Binding a Bacillota ferredoxin domain with an antibody Fv

How does an antibody grip a surface where oily side chains lie among hydroxyl groups, charges and exposed backbone? It has to cover the nonpolar parts while giving the polar groups partners to replace the water they lose. That is the problem posed by our target, a (2Fe-2S) ferredoxin domain-containing protein from Bacillota.

Target sequence: MKVVVCIGSSCHIKGSRFVVEKLQELISKNNLEDRVELSGTFCIGRCQDGVCVTVDDKFFSVTPETTEDFFQKEVLARL

Starting antibody: VH: QVQLVQSGAEVKKPGASVKVSCKAFGYIFTDSIIHWVRQAPGQGLEWVGWIMVDVGTTNYAQKFQGRVTMTRDTSISTAYMELSRLRSDDTAVYYCARNLNTEDYLDIWGQGTMVTVSS VL: DIQMTQSPSSVSASVGDRVTIACRASESILDELNWYQQRPGKAPQLLIYAASSLQSGVPSRFSGSGSGTDFTLTINSLQPEDFATYYCQQMFGDYWTFGGGTKLEIK

Here is the predicted structure of the unmutated complex.
């Protein structure tokens, strides 16, 4: 499973650093380093409501506040 | 002065590894992403990858997956790029470049490190 | 993979000339394009970001335009220090790619 977080300047303002940090934490706590690849990309023009995140090419808009719910629903539940 | 200072030139044999350092001065190192870009003699620029200095997350060009490792030591404001299983076509100048988290470009470049791979 | 095609690969011009360099992306990159200048033996330097914004300290004779797939760098009154290689670079998507470069030579 590949999770890609937008880290461009727009998404930085919306909290992409905190989203990446929280996802790293959750991946580690769940021992998923071998099953989930976390990486970053620059903005693709979809960052209207939050930080752009893709999971195996499926698009999501994530905020620092919604990151844990996103992880449970779209990462952990789909492994 | 804001600057990136790289380690000196390296001569390596095929199959070896090289580790290039990039020390940041004059700004908050954790406010940046460090990119690595190489240039073979007489050739254009080739992006190798980047590291988010604050959190340590990396992204590598597909060509370098499995051979490159980017790390950093925030206590000494230094980024590193290690390239393994060197080949003669890895001969290039390797640049580090600063991408502030608030920007989408490379505004400060290191002086470059020549890596020569020859038998 | 977004491929960047620069043209021409080289151009000869005289001081005072107007020079235009083209860069084409293999797919739309919106305005996520930067231009760099590299003088012989030197590290690259940023000229233009976001297709058309001049970096601080860059002379106003440099300008950039375009969006989507087609971009241009224009030098309106060529100076002796402008003889260098110019690279476009996209920062859209998964990884960055540079154009092949355009070498600007004195005629």
């Amino acid at each position: 499973m590949k999770v890609v977080v937008c880290i461009g300047s727009s998404c930085h303002i919306k909290g992409s650093r905190f989203v990446v940090e929280k996802l790293q934490e959750l991946i580690s706590k769940n021992n998923l380093e071998d099953r989930v690849e976390l990486s970053g990309t620059f903005c693709i023009g979809r960052c209207q409501d939050g930080v752009c995140v893709t999971v195996d090419d499926k698009f999501f808009s994530v905020t620092p506040e919604t990151t844990e719910d996103f992880f449970q629903k779209e990462v952990l539940a789909r492994l | 002065q804001v600057q990136l200072v790289q380690s000196g030139a390296e001569v390596k044999k095929p199959g070896a590894s090289v580790k290039v350092s990039c020390k940041a001065f004059g700004y908050i190192f954790t406010d940046s992403i460090i990119h690595w870009v190489r240039q073979a003699p007489g050739q254009g620029l080739e992006w190798v990858g980047w590291i988010m200095v604050d959190v340590g997350t990396t992204n590598y060009a597909q060509k370098f997956q499995g051979r490159v490792t980017m790390t950093r030591d925030t206590s000494i404001s230094t980024a590193y790029m290690e390239l393994s299983r060197l080949r003669s076509d890895d001969t290039a100048v390797y640049y580090c470049a600063r991408n502030l988290n608030t920007e989408d470009y490379l505004d400060i470049w290191g002086q470059g490190t020549m890596v020569t791979v020859s038998s | 993979d977004i491929q960047m095609t620069q043209s021409p690969s080289s151009v000869s011009a005289s001081v005072g000339d107007r020079v235009t360099i083209a860069c084409r992306a293999s797919e739309s990159i919106l305005d996520e394009l930067n231009w760099y200048q590299q003088r012989p033996g030197k590290a690259p330097q940023l000229l233009i970001y976001a297709a058309s914004s001049l970096q601080s300290g860059v002379p106003s004779r440099f300008s950039g335009s375009g969006s989507g797939t087609d971009f241009t760098l224009t030098i309106n009154s060529l100076q002796p220090e402008d003889f260098a290689t110019y690279y476009c670079q996209q920062m859209f998507g998964d990884y960055w790619t540079f154009g092949g470069g355009t070498k600007l030579e004195i005629k």

Every structure and binding outcome here is computed rather than measured. The prefixes H: and L: mark the antibody's heavy and light chains, and target residues have no prefix. Numbering runs sequentially along each chain. Each design is built on the best so far, called the current lead, and compared with it.

1. If the antibody carried L:Asp94 to Gln, would its binding get stronger? Yes, it is predicted to get much stronger. In CDR-L3, the aspartate contributes only a backbone hydrogen bond to Thr41. Glutamine keeps this and also bonds to Ser39, although H:Asn59 loses its bond to the Gly40 backbone. A longer, neutral amide probably suits this target strand better than a short acid. This design becomes the current lead.

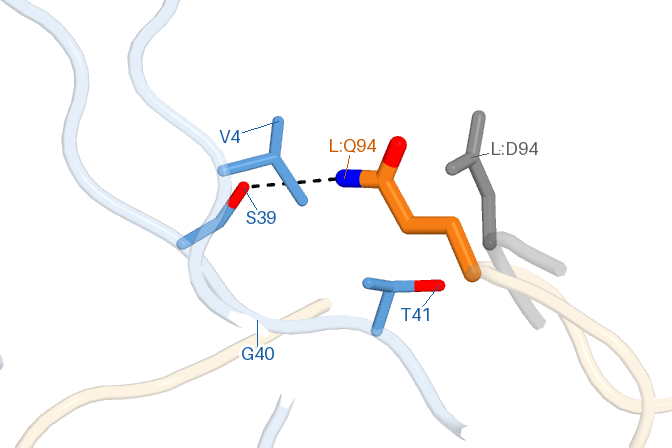
L:Asp94 to Gln, with the old side chain in gray, the new in orange, and target residues Val4, Ser39, Gly40 and Thr41 in blue. Each close-up shows one of several predicted models, with close polar atoms joined by dashes; a bond that most other predictions lack is treated as absent in the text.

2. Would H:Thr102 to Leu leave the antibody binding any differently from the current lead? Yes, far more weakly, by prediction. This CDR-H3 threonine only grazes Ser9 and His12, and the leucine variant cannot be placed reliably on the target. Such light contacts do not explain so large a loss.

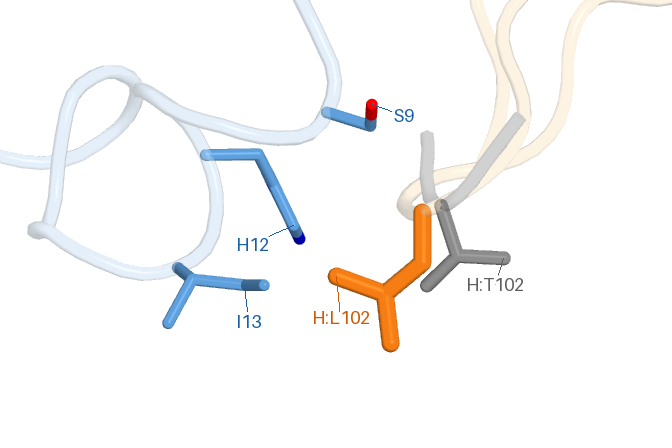
H:Thr102 to Leu, beside the target's Ser9, His12 and Ile13.

3. Does H:Val55 to Tyr, with H:Glu103 to Tyr, reduce affinity? Yes, it reduces the predicted affinity. In CDR-H2, H:Tyr55 keeps valine's contacts with Arg17, Glu21 and Gln24, adding packing against Val20 and a hydrogen bond to Glu21. Either residue at H:103 hardly reaches Ser9. Despite small gains elsewhere, L:Gln94 loses its bond to Ser39, which may be the greater cost.

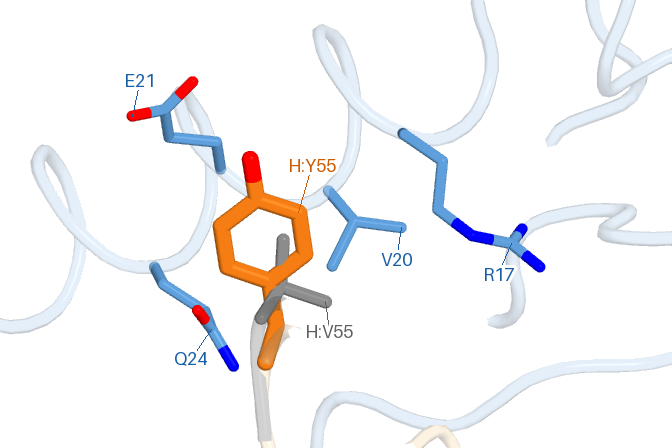
H:Val55 to Tyr, with the target's Arg17, Val20, Glu21 and Gln24.

4. With L:Phe92 to Leu and L:Gly93 to Phe, would binding get stronger? No, it is expected to weaken instead. Leucine still meets Ile44 and adds Cys43, while L:Phe93 keeps glycine's backbone bonds to Thr41 and Phe42 and leans on Ile44. The contacts give no reason for the loss, though the loop may prefer a shape that glycine adopts more easily.

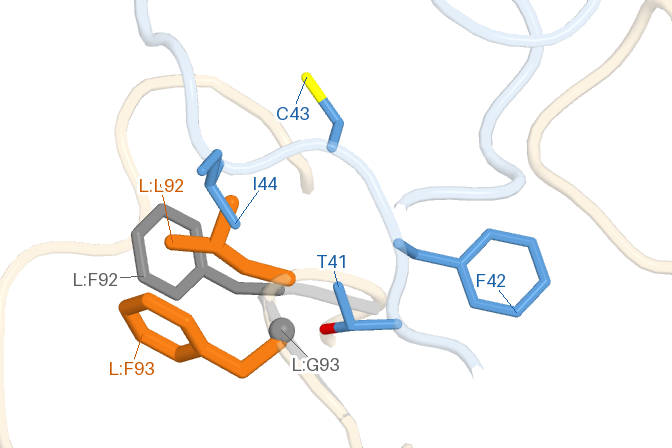
L:Phe92 to Leu and L:Gly93 to Phe, along target residues Thr41 through Ile44.

5. Would H:Asn59 to Gln and H:Asn99 to Tyr make any difference? Yes, modelled binding is weaker. Both asparagines lie at the edge of contact, whereas glutamine bonds to Ser39 and the Gly40 backbone, and tyrosine rests against Phe42. H:Asn101 gains hydrogen bonds too. However, H:Met52 leaves Val20 and H:Thr57 releases Gln24, so the gains may come at the expense of the hold on the target's helix.

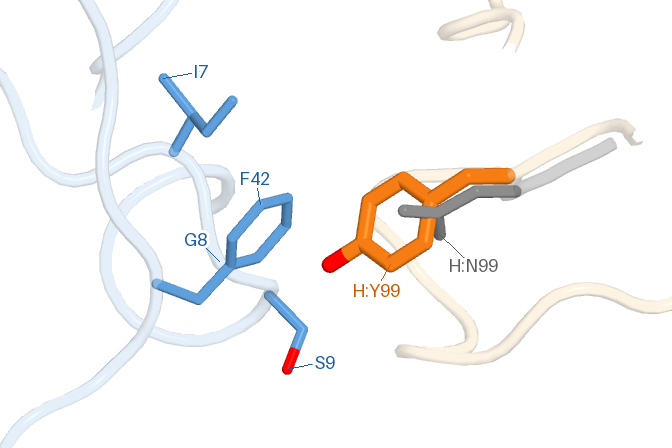
H:Asn99 to Tyr, near the target's Ile7, Gly8, Ser9 and Phe42.

6. Does pairing H:Asp104 to Leu with L:Gln94 to Tyr reduce affinity? Yes, predicted affinity falls sharply. The aspartate in CDR-H3 hydrogen-bonds to Ser9 at its side chain and backbone, and the glutamine bonds to Ser39. No trustworthy pose emerges for the variant. Leucine's side chain cannot make aspartate's bonds, which is a plausible cause, but either mutation could be responsible.

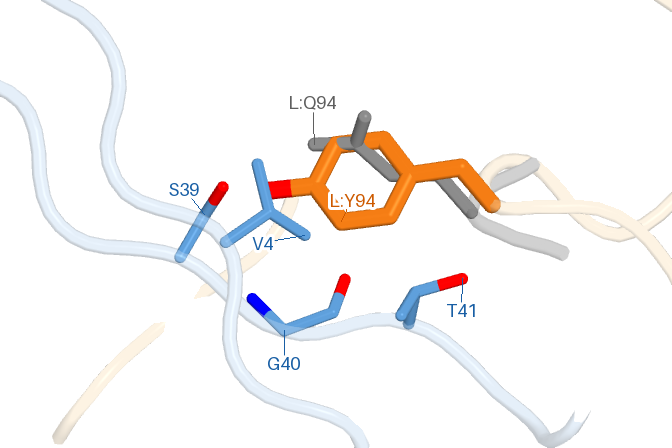
L:Gln94 to Tyr, laid onto the earlier design's pose, with the target's Val4, Ser39, Gly40 and Thr41.

7. If the antibody carried H:Asn59 to Met, would it bind more tightly? No, computed binding weakens. Both side chains merely brush Ser39 and Gly40, so no lost contact accounts for it. A small polar group may simply sit more comfortably beside this hydroxyl and backbone.

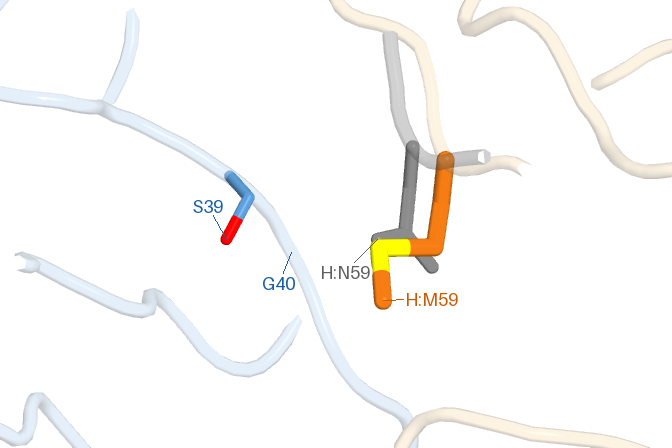
H:Asn59 to Met, next to the target's Ser39 and Gly40.

8. Would H:Asn99 to His with L:Gly93 to Ile change how the antibody binds? Yes, it is predicted to bind far more weakly. The asparagine scarcely meets Phe42, while the glycine's backbone bonds to Thr41 and Phe42. The variant's placement is too uncertain to read new contacts. Isoleucine branches close to the backbone and might distort the loop, though histidine may share the blame.

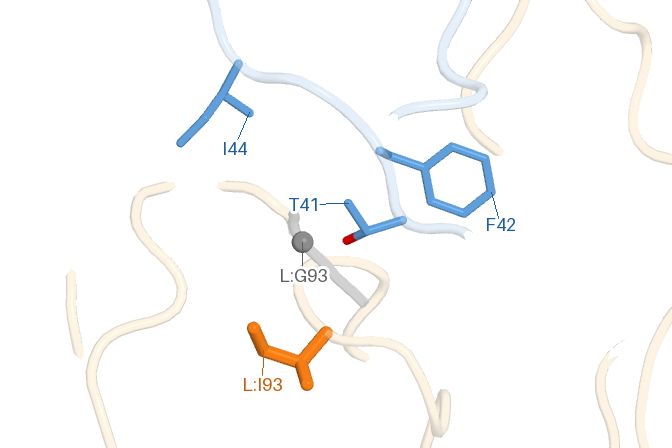
L:Gly93 to Ile, with the target's Thr41, Phe42 and Ile44.

9. Does H:Asn101 to Trp, together with L:Trp96 to Pro, reduce affinity? No, it raises the predicted affinity. H:101 trades its His12 contact for a broad patch on Ile7, Arg17 and Val20, and proline still touches Phe42. H:His35 replaces H:Trp50 against Phe42, and Arg17 gains a salt bridge with H:Asp31 and a bond to the H:Thr30 backbone, while H:Val55 loses its bond to Gln24. Either mutation could drive the gain, and both pass into the current lead.

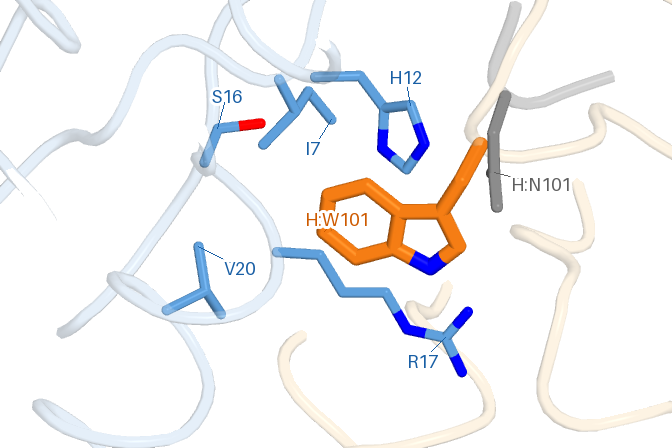
H:Asn101 to Trp, among the target's Ile7, His12, Ser16, Arg17 and Val20.

10. Would binding strengthen with H:Asp31 to Tyr and L:Gly93 to Met? No, it is expected to weaken. In CDR-H1, tyrosine gives up the salt bridge to Arg17 and finds no lasting partner. Methionine retains glycine's backbone bonds and reaches Ile44, but H:Asn99 slips off Phe42. Losing the charge pair, the glycine or both probably outweighs the added packing.

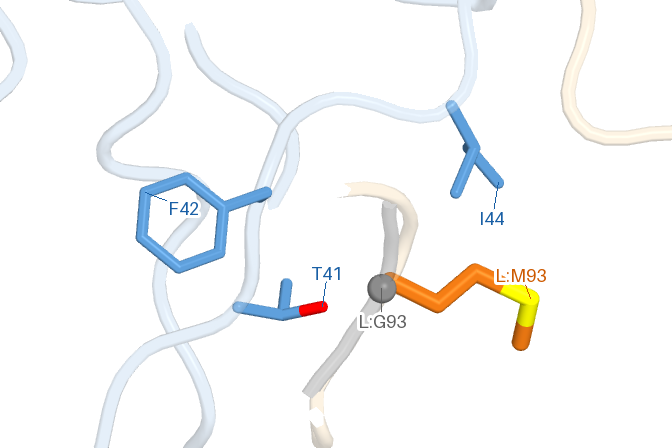
L:Gly93 to Met, beside the target's Thr41, Phe42 and Ile44.

11. Would H:Asn99 to Gln and H:Thr102 to Asn leave binding any different? Yes, it is weaker in the model. Old and new residues alike lie against Phe42 and His12, respectively, and the H:Thr58 backbone even gains a bond to Ser39. The contacts leave this result unexplained.

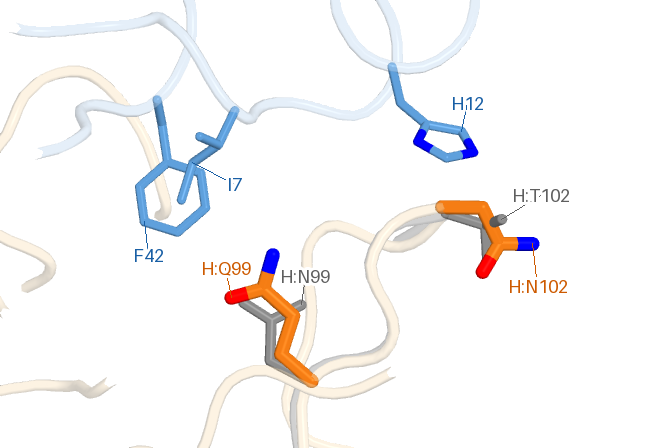
H:Asn99 to Gln and H:Thr102 to Asn, with the target's Ile7, His12 and Phe42.

12. Does H:Trp101 to Val, with H:Glu103 to Arg, lower affinity? Yes, computed affinity drops. Valine touches His12 instead of Ile7, Arg17 and Val20, and Arg17 loses its links to H:Thr30 and H:Asp31 as CDR-H2 regains contacts. Arginine, like glutamate, only skims Ser9. The cost could come from the smaller side chain at H:101 or the reversed charge at H:103.

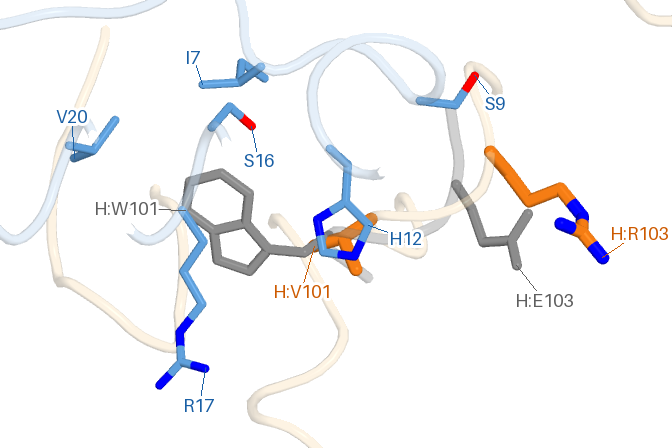
H:Trp101 to Val and H:Glu103 to Arg, near the target's Ile7, Ser9, His12, Arg17 and Val20.

13. If the antibody carried H:Val55 to Met and L:Gly93 to Ile, would binding get stronger? No, it is predicted to become much weaker. Valine nestles against Val20, Glu21 and Gln24 on the helix, and glycine bonds to Thr41 and Phe42. The variant has no dependable pose. Its resemblance to design 8 casts suspicion on L:Ile93, although neither design isolates it.

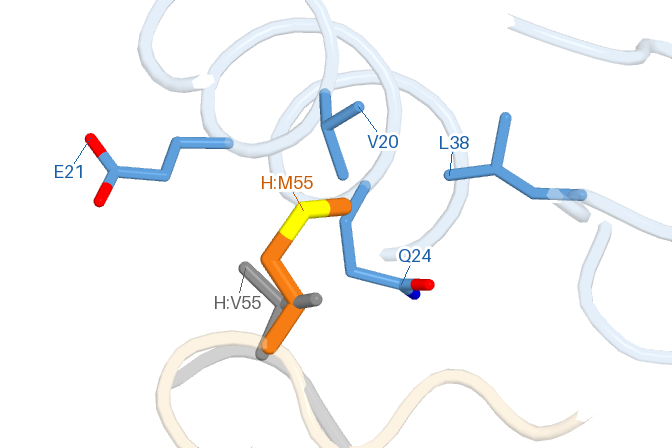
H:Val55 to Met, laid onto the earlier design's pose, with the target's Val20, Glu21, Gln24 and Leu38.

14. Would H:Thr57 to Leu and H:Trp101 to Thr leave the antibody binding any differently? Yes, more strongly, by prediction. Where H:Thr57 meets only Leu38, leucine spans Val20, Leu38 and Ser39. H:Thr101 gives up tryptophan's patch but packs against His12 and hydrogen-bonds to it. Arg17 loses its CDR-H1 partners, while H:Trp50 returns to Phe42. The pair seems to match nonpolar and polar groups to their neighbours, and both mutations join the current lead.

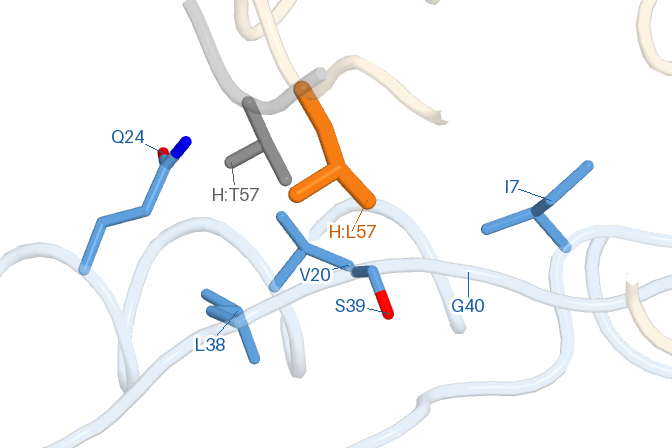
H:Thr57 to Leu, among the target's Ile7, Val20, Gln24, Leu38, Ser39 and Gly40.

15. Does H:Asp104 to Thr, with L:Gln94 to Trp, reduce affinity? Yes, it greatly reduces the modelled affinity. Threonine loses aspartate's hydrogen bonds to Ser9 and hardly reaches it. Tryptophan keeps the Val4 and Thr41 contacts and adds Lys2, but forfeits the bond to Ser39. Extra bulk apparently cannot repay the lost polar pairings.

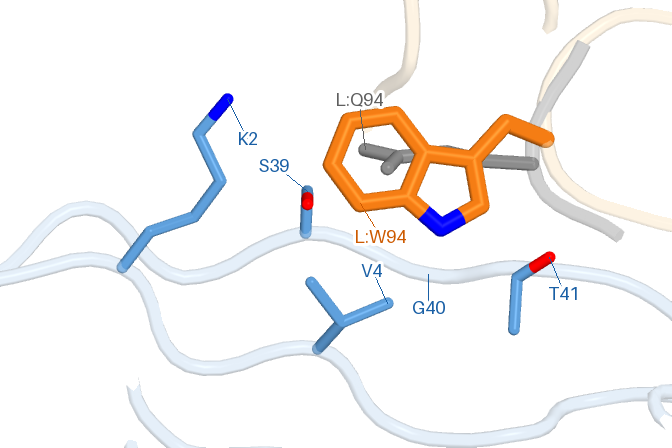
L:Gln94 to Trp, with the target's Lys2, Val4, Ser39, Gly40 and Thr41.

16. With H:Asp54 to Glu and H:Thr101 to Val, would binding get stronger? No, predicted binding stays about the same. Glutamate preserves the salt bridge to Arg17, though it approaches the similarly charged Glu21. Valine stays against His12 without threonine's hydrogen bond, suggesting that this bond is dispensable. The current lead is unchanged.

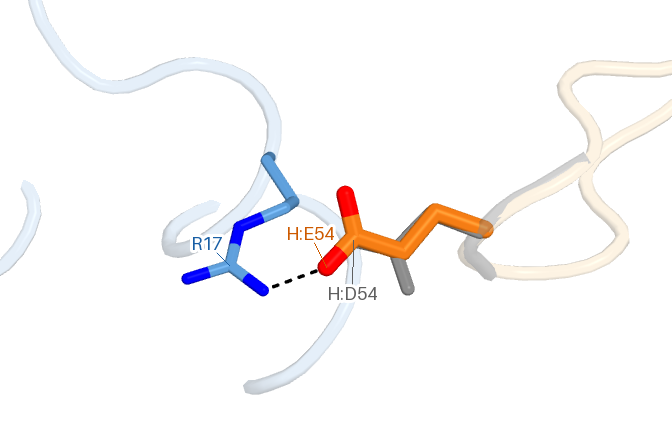
H:Asp54 to Glu, beside the target's Arg17.

17. Would H:Leu57 to Ile and L:Gln94 to His alter binding? Yes, it is expected to be weaker. Isoleucine still meets Val20 and Leu38, and histidine still meets Val4 and Thr41, but both lose Ser39. New contacts from H:Ile33 to Ile7 and from the H:Thr58 backbone to Ser39 seem not to compensate.

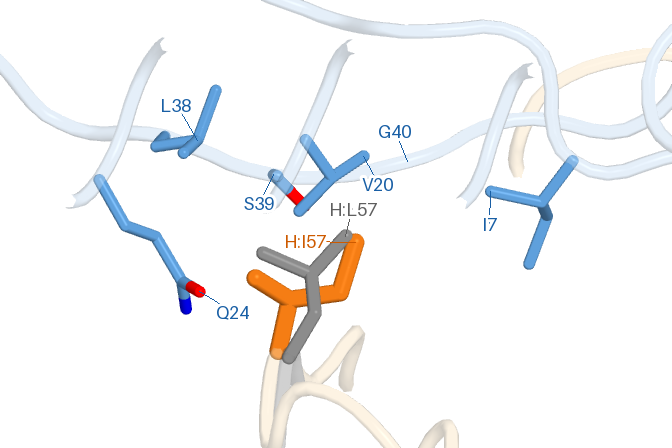
H:Leu57 to Ile, with the target's Ile7, Val20, Gln24, Leu38, Ser39 and Gly40.

The best of the series is design 14, which is predicted to bind far more strongly than the starting antibody. It carries L:Asp94 to Gln, L:Trp96 to Pro, H:Thr57 to Leu and H:Asn101 to Thr.

Final antibody: VH: QVQLVQSGAEVKKPGASVKVSCKAFGYIFTDSIIHWVRQAPGQGLEWVGWIMVDVGLTNYAQKFQGRVTMTRDTSISTAYMELSRLRSDDTAVYYCARNLTTEDYLDIWGQGTMVTVSS VL: DIQMTQSPSSVSASVGDRVTIACRASESILDELNWYQQRPGKAPQLLIYAASSLQSGVPSRFSGSGSGTDFTLTINSLQPEDFATYYCQQMFGQYPTFGGGTKLEIK

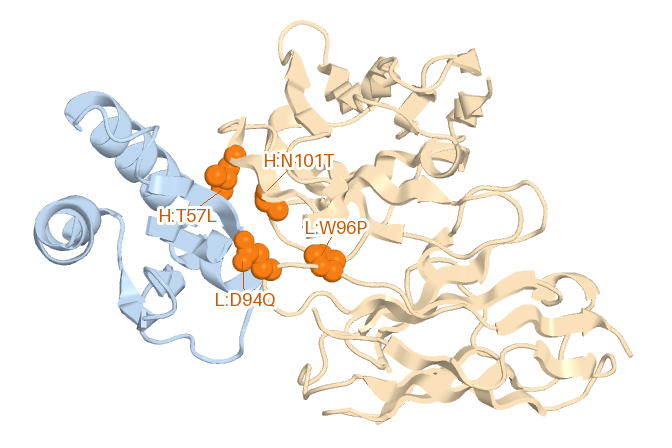
The whole final complex, with the target in pale blue, the antibody in pale orange and side chains that differ from the start as orange spheres.

So what does this target want? The predictions favor nonpolar cover for Ile7, Phe42 and Ile44, supplied by H:Trp50, H:Met52, L:Met91, L:Phe92 and L:Pro96, and aliphatic side chains at H:55 and H:57 around Val20 and Leu38. Around that packing they favor well-matched polar partners: glutamine at L:94 for Ser39, aspartate at H:104 for Ser9, and an acid at H:54 for Arg17. Only the glutamine's benefit is shown by a mutation made alone. H:101 appears more tolerant, with threonine or valine serving against His12.

The predictions also favor keeping glycine at L:93, whose backbone pairs with Thr41 and Phe42, and asparagine at H:99, although every replacement at these positions comes with a second mutation. They argue directly against leucine at H:102 and methionine at H:59, and more generally against adding bulk at the cost of the hydrogen bonds to Ser9 and Ser39.